The target is a phosphoribosyltransferase from a Candidatus Bathyarchaeota archaeon.

Target sequence: MLTSNSGFEVPSWNQVYEILLELAEQIQAEGFKPDMIVGISRGGLLPARVLSDLLEVARITSVGVEFYVGIYETNSEPCLTQQIPLSILDQKVLLVDDVVDTGKSALLIKEYLSRQGVREMRFLTLYYKPWSGIRPDFYSKETSEWIVFPWEVKETLVKLEKNSEKSNESLERAISRLTGSGVSKELVDRLLKSRSKH

Starting nanobody, numbered sequentially along the chain: QVQLVESGGGLVQAGGSLRLSCAASGSLSGVVFAGWYRQAPGKQRELVAAILSSGEIEYADSVKGRFTISRDNAKNTVYLQMNSLKPGDTAVYYCNLWEVISNIIKDYWGQGTQVTVSS

Predicted complex (target, then binder):
């Protein structure tokens, strides 16, 4: 299959909503009734907002994680940079992200929530990487492919440009694979035109 | 900085048992994740077992009921008891610990210990 060679998972806005609807149904079927939804910034913000609607949970907030490189280290590690501004004591929390990769960000936040006295927490993502040390309680699909969410197409183009400088694949070929995987060619053209004017 | 040394690997016949140890050079008091990964030649590294500071334990489906992870904070050591070993368990086994310091997760890896299960 020609499309299987793309290396991208490209859910549309509508597909993301359908995924979240299905996950909300699973949460309800298991009888989990969160008091609060916490989105992991940035990827979790949009899914969390949609789940706030679907689950009728008005208490929604976020927590910030950034990646820092320590002295004498070449790898970045996640750091909690924005704490939850609301009390979570004895609350049931649904923690939301778009994808879990290594699981370090999720664990850092789970440890933070535990120290703040949360009563129960469940973790939801759209996608799950097979190498993650943390399995979400709710997820739609396991994938090892590069995921391109509809809210990050421009960032993906920037990353592809940087990768083409370090690899054998030209930017043109990478973009062709991306559009062949479902990203609109018209959107890519608009985003590239926007970048060139800056 | 924490150093990890795995031991307890070796050659064992199918159906046998091994106990892997991961000795840390420092205290485990800040360790929030202790896990064993394995990697067979030409394959992707996979999680075998993990124990969280909460007490929550995770096993790969392929090892459930046969392997048991535990930790001994007094000895700064994490263990993997492997029973009913199968040839498919042949791999290099790595200890991985995650520590939270000042809201940052840092992880540490051992150099690995070979487990070979003969049929």
């Amino acid at each position: 299959m020609l499309t299987s060679n793309s290396g991208f998972e490209v859910p549309s806005w509508n597909q993301v909503y359908e995924i979240l609807l299905e996950l909300a149904e699973q949460i309800q079927a298991e009888g989990f009734k969160p008091d609060m939804i916490v989105g992991i910034s940035r990827g979790g913000l949009l899914p969390a907002r949609v789940l706030s609607d679907l689950l009728e949970v008005a208490r929604i907030t976020s927590v910030g994680v950034e990646f820092y490189v320590g002295i004498y280290e070449t790898n970045s590690e996640p750091c909690l940079t924005q704490q939850i501004p609301l009390s979570i004591l004895d609350q049931k929390v649904l923690l939301v992200d778009d994808v879990v990769d290594t699981g370090k960000s999720a664990l850092l936040i789970k440890e933070y929530l535990s120290r703040q006295g949360v009563r129960e927490m469940r973790f939801l993502t759209l996608y799950y990487k097979p190498w993650s040390g943390i399995r979400p309680d709710f997820y739609s699909k396991e994938t090892s492919e590069w995921i391109v969410f509809p809210w990050e197409v421009k960032e993906t183009l920037v990353k592809l440009e940087k990768n083409s400088e370090k690899s054998n694949e030209s930017l043109e070929r990478a973009i062709s694979r991306l559009t062949g995987s479902g990203v609109s060619k018209e959107l890519v053209d608009r985003l590239l035109k926007s970048r060139s004017k800056h | 900085q924490v150093q990890l040394v795995e031991s307890g690997g070796g050659l064992v016949q199918a159906g046998g048992s091994l106990r892997l140890s991961c000795a840390a050079s420092g205290s485990l008091s800040g360790v929030v994740f202790a896990g064993w990964y394995r990697q067979a030649p030409g394959k992707q590294r996979e999680l075998v077992a993990a124990i969280l500071s909460s007490g929550e334990i995770e096993y790969a489906d392929s090892v459930k009921g046969r392997f048991t992870i535990s930790r001994d904070n007094a000895k700064n050591t994490v263990y993997l008891q492997m029973n009913s070993l199968k040839p498919g368990d042949t791999a290099v086994y790595y200890c991985n610990l995650w520590e939270v310091i000042s809201n940052i997760i840092k992880d540490y890896w051992g150099q690995g210990t070979q487990v070979t299960v003969s049929s």

All structures and binding outcomes here are computed predictions, not laboratory measurements.

Problem: Is W98D predicted to strengthen the binder's hold on the target?

Solution: No, predicted binding gets far weaker. W98, in the binder's CDR3, lies against target G103, K104 and L107. Aspartate replaces that broad ring with a small charged group, probably removing essential packing, and no reliable binding pose emerges.

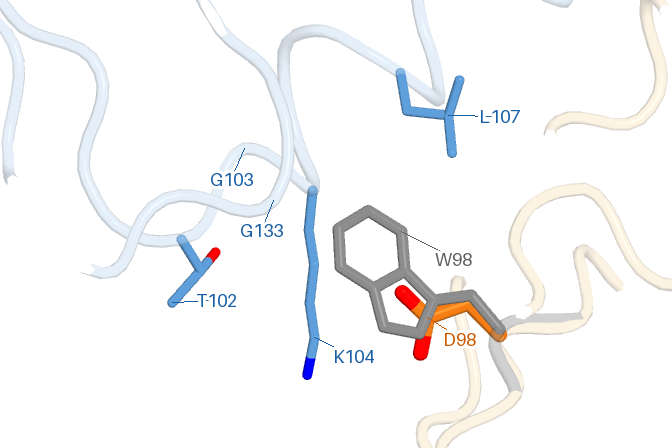
W98D laid onto the earlier pose near target G103, K104 and L107, with the old side chain gray, the new one orange and target residues blue. Each close-up shows one of several predicted models, with close polar atoms joined by dashes; some don't hold up in repeat predictions, and the text doesn't count them.

Problem: Might V32T/I105V be expected to bind more poorly?

Solution: Yes, much poorer binding is expected. Binder V32 in CDR1 touches target L107 and E111, while binder I105 in CDR3 meets target K104 and L108. Added polarity at 32 or lost bulk at 105 could explain why the candidate finds no convincing placement.

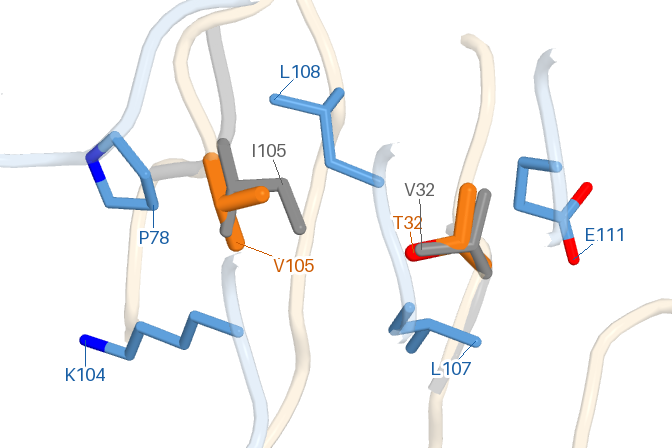
V32T/I105V laid onto the earlier pose beside target K104, L107, L108 and E111.

Problem: Evaluate the effect of F33W on predicted affinity.

Solution: Predicted affinity increases, and F33W is kept. In CDR1, phenylalanine rests on target G133. Tryptophan also reaches target L107 and hydrogen-bonds to the G133 backbone, which phenylalanine's ring cannot do. Binder Y37 gains a hydrogen bond to the target's W131 backbone as well.

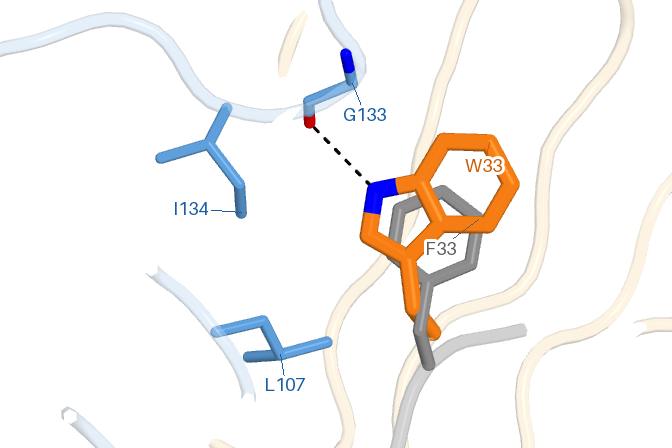
F33W beside target L107, G133 and I134.

Problem: Does S53A/Y59F strengthen modelled binding?

Solution: No, modelled binding stays roughly where it was, so neither mutation is kept. These CDR2 residues only graze target E111 and R135, respectively. Without their hydroxyls neither holds a lasting contact, but there was apparently little to lose.

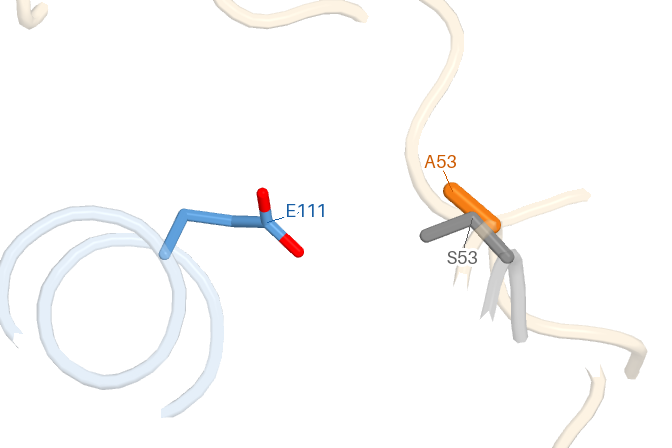
S53A beside target E111.

Problem: Might W33Q/E58W be expected to bind more poorly?

Solution: Yes, far poorer binding is expected, with no dependable pose. The binder gives up both the ring against target L107 and G133 and the CDR2 salt bridge to target R135. Either mutation could be responsible.

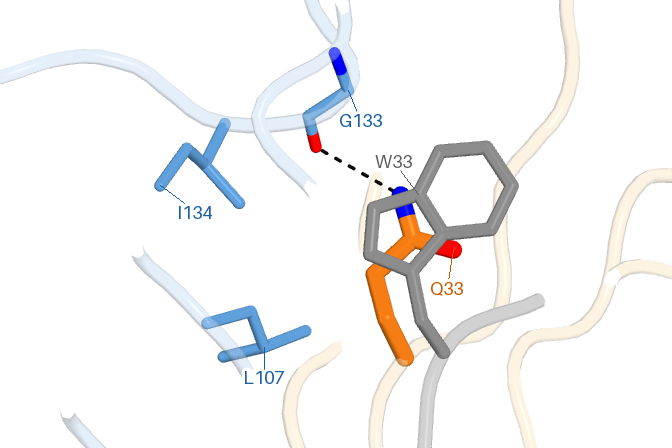
W33Q beside target L107, G133 and I134.

Problem: Evaluate the effect of D107V on predicted affinity.

Solution: Predicted affinity drops sharply. Binder D107 in CDR3 forms a salt bridge with target K104, despite lying near the negative target E77. Valine yields no credible pose, suggesting that the bridge outweighs the repulsion.

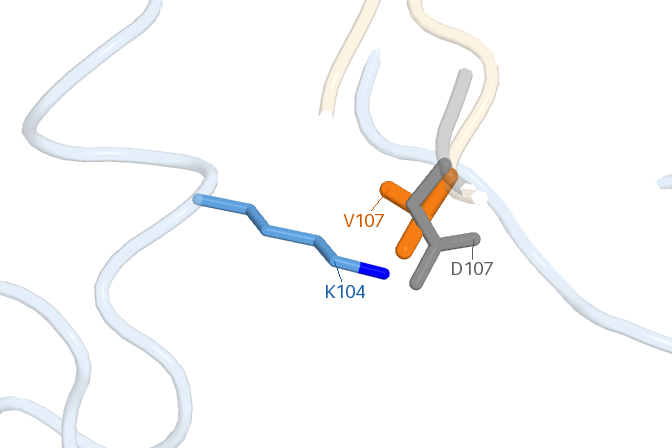
D107V laid onto the earlier pose beside target K104.

Problem: Is L52Y/D107I predicted to strengthen the binder's hold?

Solution: No, predicted binding becomes much weaker, and the pose is uncertain. Binder L52 in CDR2, which contacts target I134, becomes bulkier, while the partner for target K104 again loses its charge. That loss may suffice, so tyrosine cannot be judged separately.

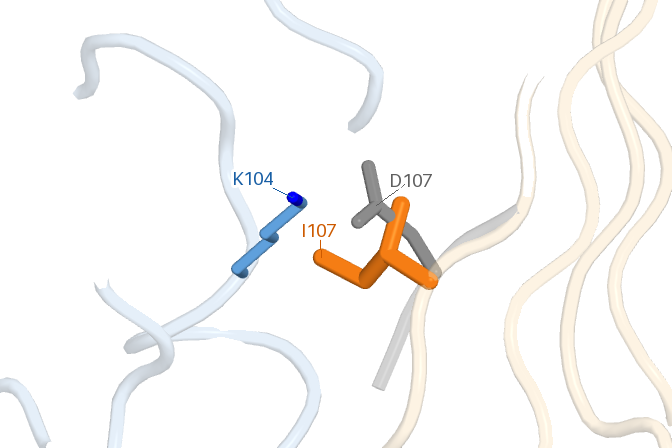
D107I laid onto the earlier pose beside target K104.

Problem: Might K106I be expected to bind more poorly?

Solution: No, binding should be similar, and lysine stays. In the best design so far, this CDR3 residue only brushes target E73 and E77. Isoleucine makes no persistent contact, so the charge seems dispensable here.

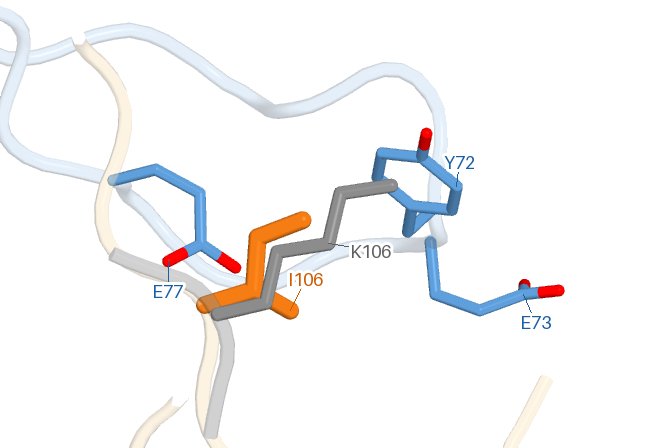
K106I near target Y72, E73 and E77.

Problem: Evaluate the effect of E58N on predicted affinity.

Solution: There is no discernible effect on predicted affinity, and glutamate stays. The salt bridge with target R135 dwindles to a faint contact, suggesting that a neutral polar residue can serve.

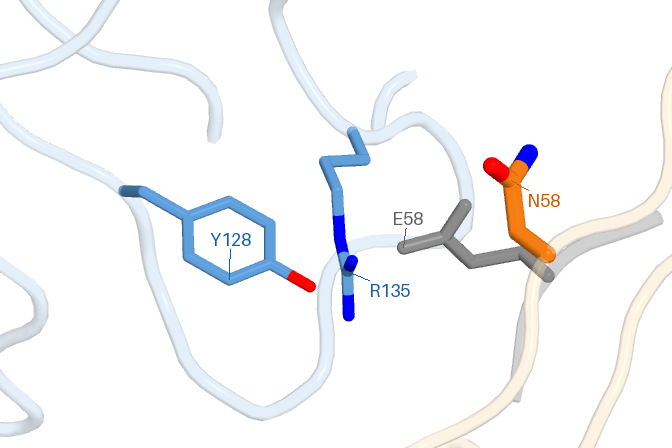
E58N near target Y128 and R135.

Problem: Does E58A strengthen modelled binding?

Solution: No, modelled binding gets weaker. Alanine loses touch with target R135, binder D61 approaches the like-charged target E142, and binder N103 stops packing against target L80. Since asparagine is tolerated, losing polar reach may matter more than losing charge.

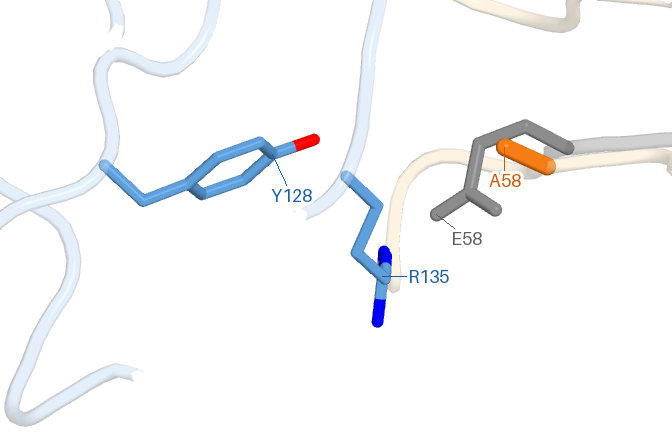
E58A near target Y128 and R135.

Problem: Might I104R be expected to bind more poorly?

Solution: No, it should bind better, and I104R is carried forward. In CDR3, isoleucine contacts target C79. Arginine keeps that contact, and its length and polar tip let it lie against and hydrogen-bond to target Y68. Binder N103 also trades packing on target L80 for an added hydrogen bond to its backbone.

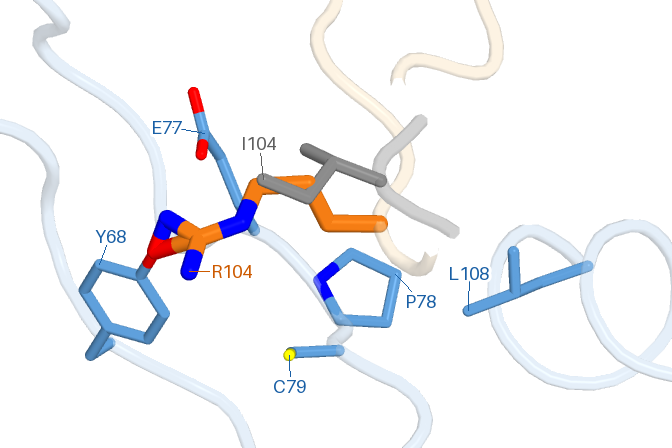
I104R beside target Y68, P78 and C79.

Problem: Evaluate the effect of I105L on predicted affinity.

Solution: Predicted affinity increases, so I105L is kept. Leucine preserves the backbone hydrogen bond with target P78 and the packing against target P78, K104 and L108. It loses target L107, while binder W98 gains target G133. Its different branching may fit better, though the contacts do not clearly explain the gain.

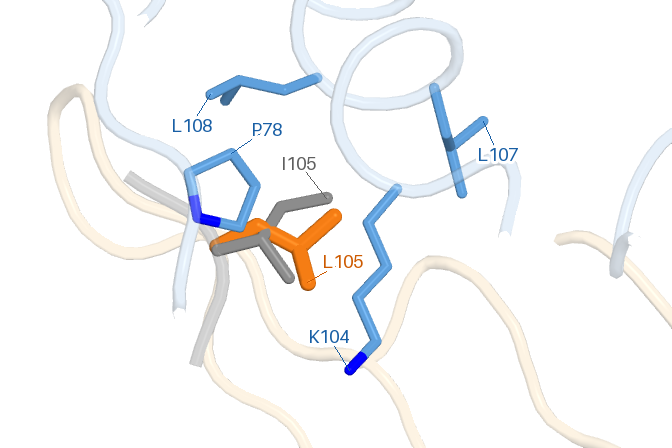
I105L among target P78, K104, L107 and L108.

Problem: Is W98A predicted to strengthen the binder's hold?

Solution: No, predicted binding gets far weaker. Alanine loses the ring's contacts with target G103, K104, L107 and G133, and binder W33 and Y37 lose their hydrogen bonds to the target backbone. New contacts, including binder N96 with target K104, do not compensate. Together with W98D, this points to a need for bulk.

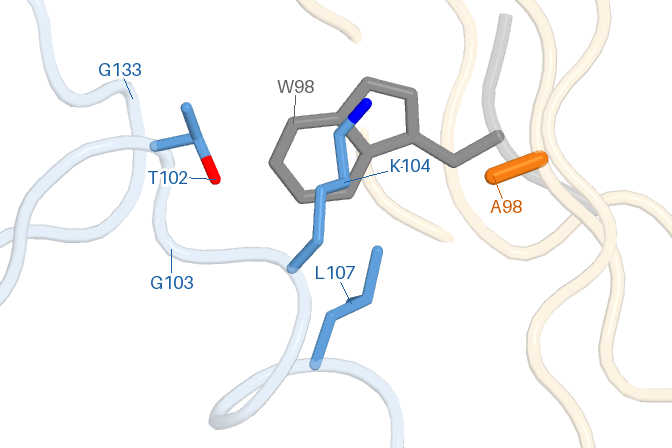
W98A near target G103, K104, L107 and G133.

Problem: Might D107L be expected to bind more poorly?

Solution: Yes, much poorer binding is expected. The salt bridge to target K104 disappears and the binder adopts another pose, with leucine just skimming target V118, R119 and E120. The aspartate probably helps fix the binder's orientation.

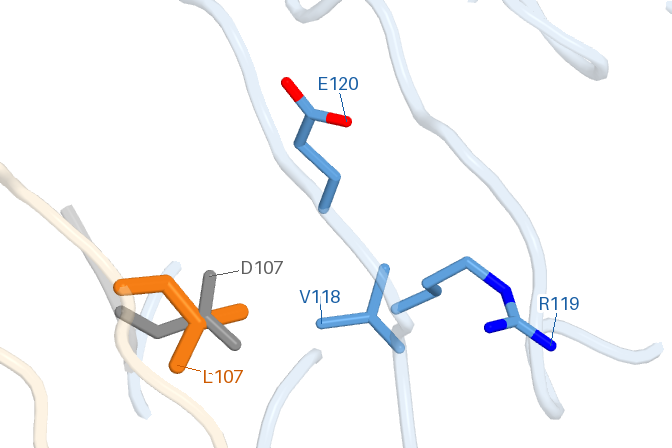
D107L near target V118, R119 and E120, with the old binder laid onto the new pose.

Problem: Evaluate the effect of L105F on predicted affinity.

Solution: Predicted affinity falls steeply. Phenylalanine touches target E77, P78 and K104, but loses target L108 and the backbone hydrogen bond to P78. The ring seems too large to let CDR3 sit against the target's strand.

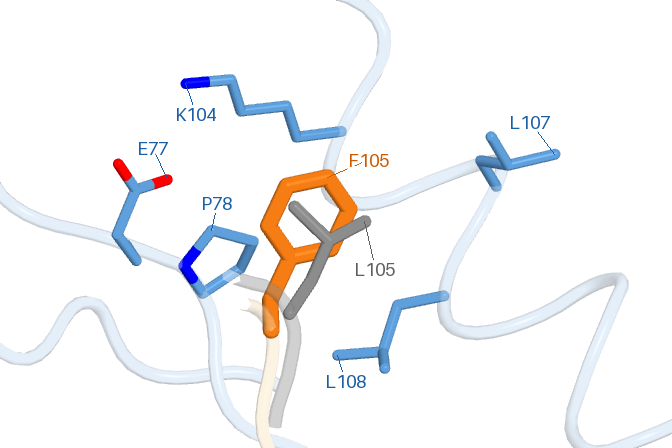
L105F among target E77, P78, K104 and L108.

Problem: Does V32K/L52I strengthen modelled binding?

Solution: Yes, modelled binding strengthens, and both mutations are kept. Lysine gives up valine's contact with target L107 but stays against target E111, whose charge it complements, though no salt bridge appears. Binder residue 52 goes from grazing target L107 to resting on target I134, and binder S53 gains a hydrogen bond to target E111. Neither mutation can be credited alone.

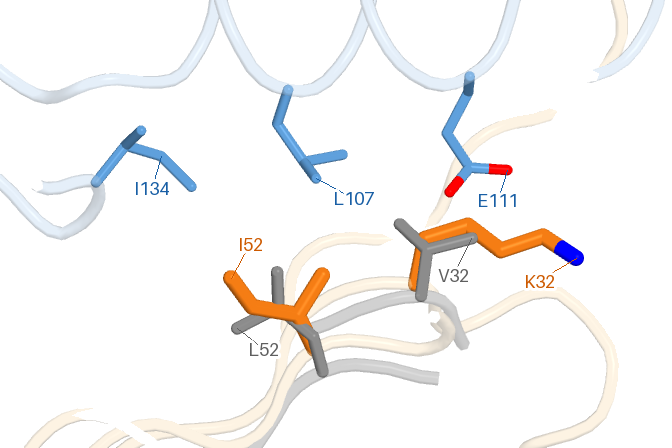
V32K/L52I near target L107, E111 and I134.

Problem: Might L105I/K106R be expected to bind more poorly?

Solution: Yes, poorer binding is expected, and both mutations are dropped. Isoleucine keeps leucine's contacts. Binder K106 by now has a salt bridge with target E73 and lies against target E77, whereas arginine scarcely reaches E73. That loss could contribute, as could undoing the favorable I105L.

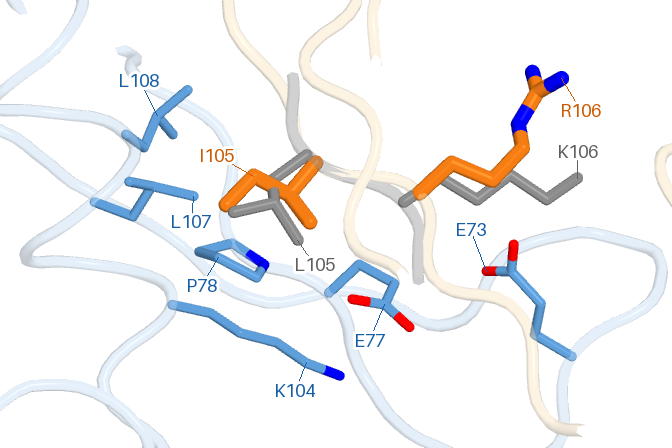
L105I/K106R near target E73, E77, P78 and L108.

The best design overall carries V32K/F33W/L52I/I104R/I105L and is predicted to bind far better than the starting nanobody, with a confidently modelled interface.

Its sequence: QVQLVESGGGLVQAGGSLRLSCAASGSLSGVKWAGWYRQAPGKQRELVAAIISSGEIEYADSVKGRFTISRDNAKNTVYLQMNSLKPGDTAVYYCNLWEVISNRLKDYWGQGTQVTVSS

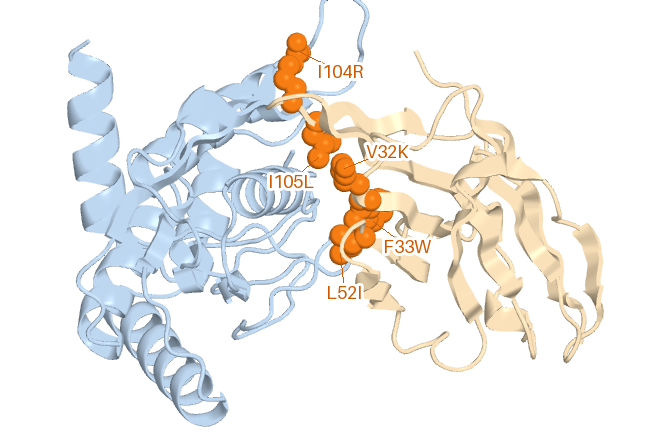
The whole final complex, with the target pale blue, the binder pale orange and side chains that differ from the start as orange spheres.

The predictions favor a binder that grips the target's helix around K104, with the P78–L80 strand on one side and the G133 loop on the other. CDR3 carries much of this: a broad tryptophan at binder position 98 covers the helix, aspartate at 107 pairs with target K104, and leucine at 105 packs while preserving the backbone bond to target P78. A long polar arginine at binder position 104 also helps.

Outside CDR3, the predictions favor tryptophan at binder position 33 for packing and hydrogen bonding to target G133, lysine at 32 together with isoleucine at 52, and a polar residue at 58 facing target R135. Binder positions 53, 59 and 106 look more tolerant, at least in the designs where they were varied without loss. The changes to avoid are small residues at 98, aliphatic residues at 107, phenylalanine at 105 and alanine at 58.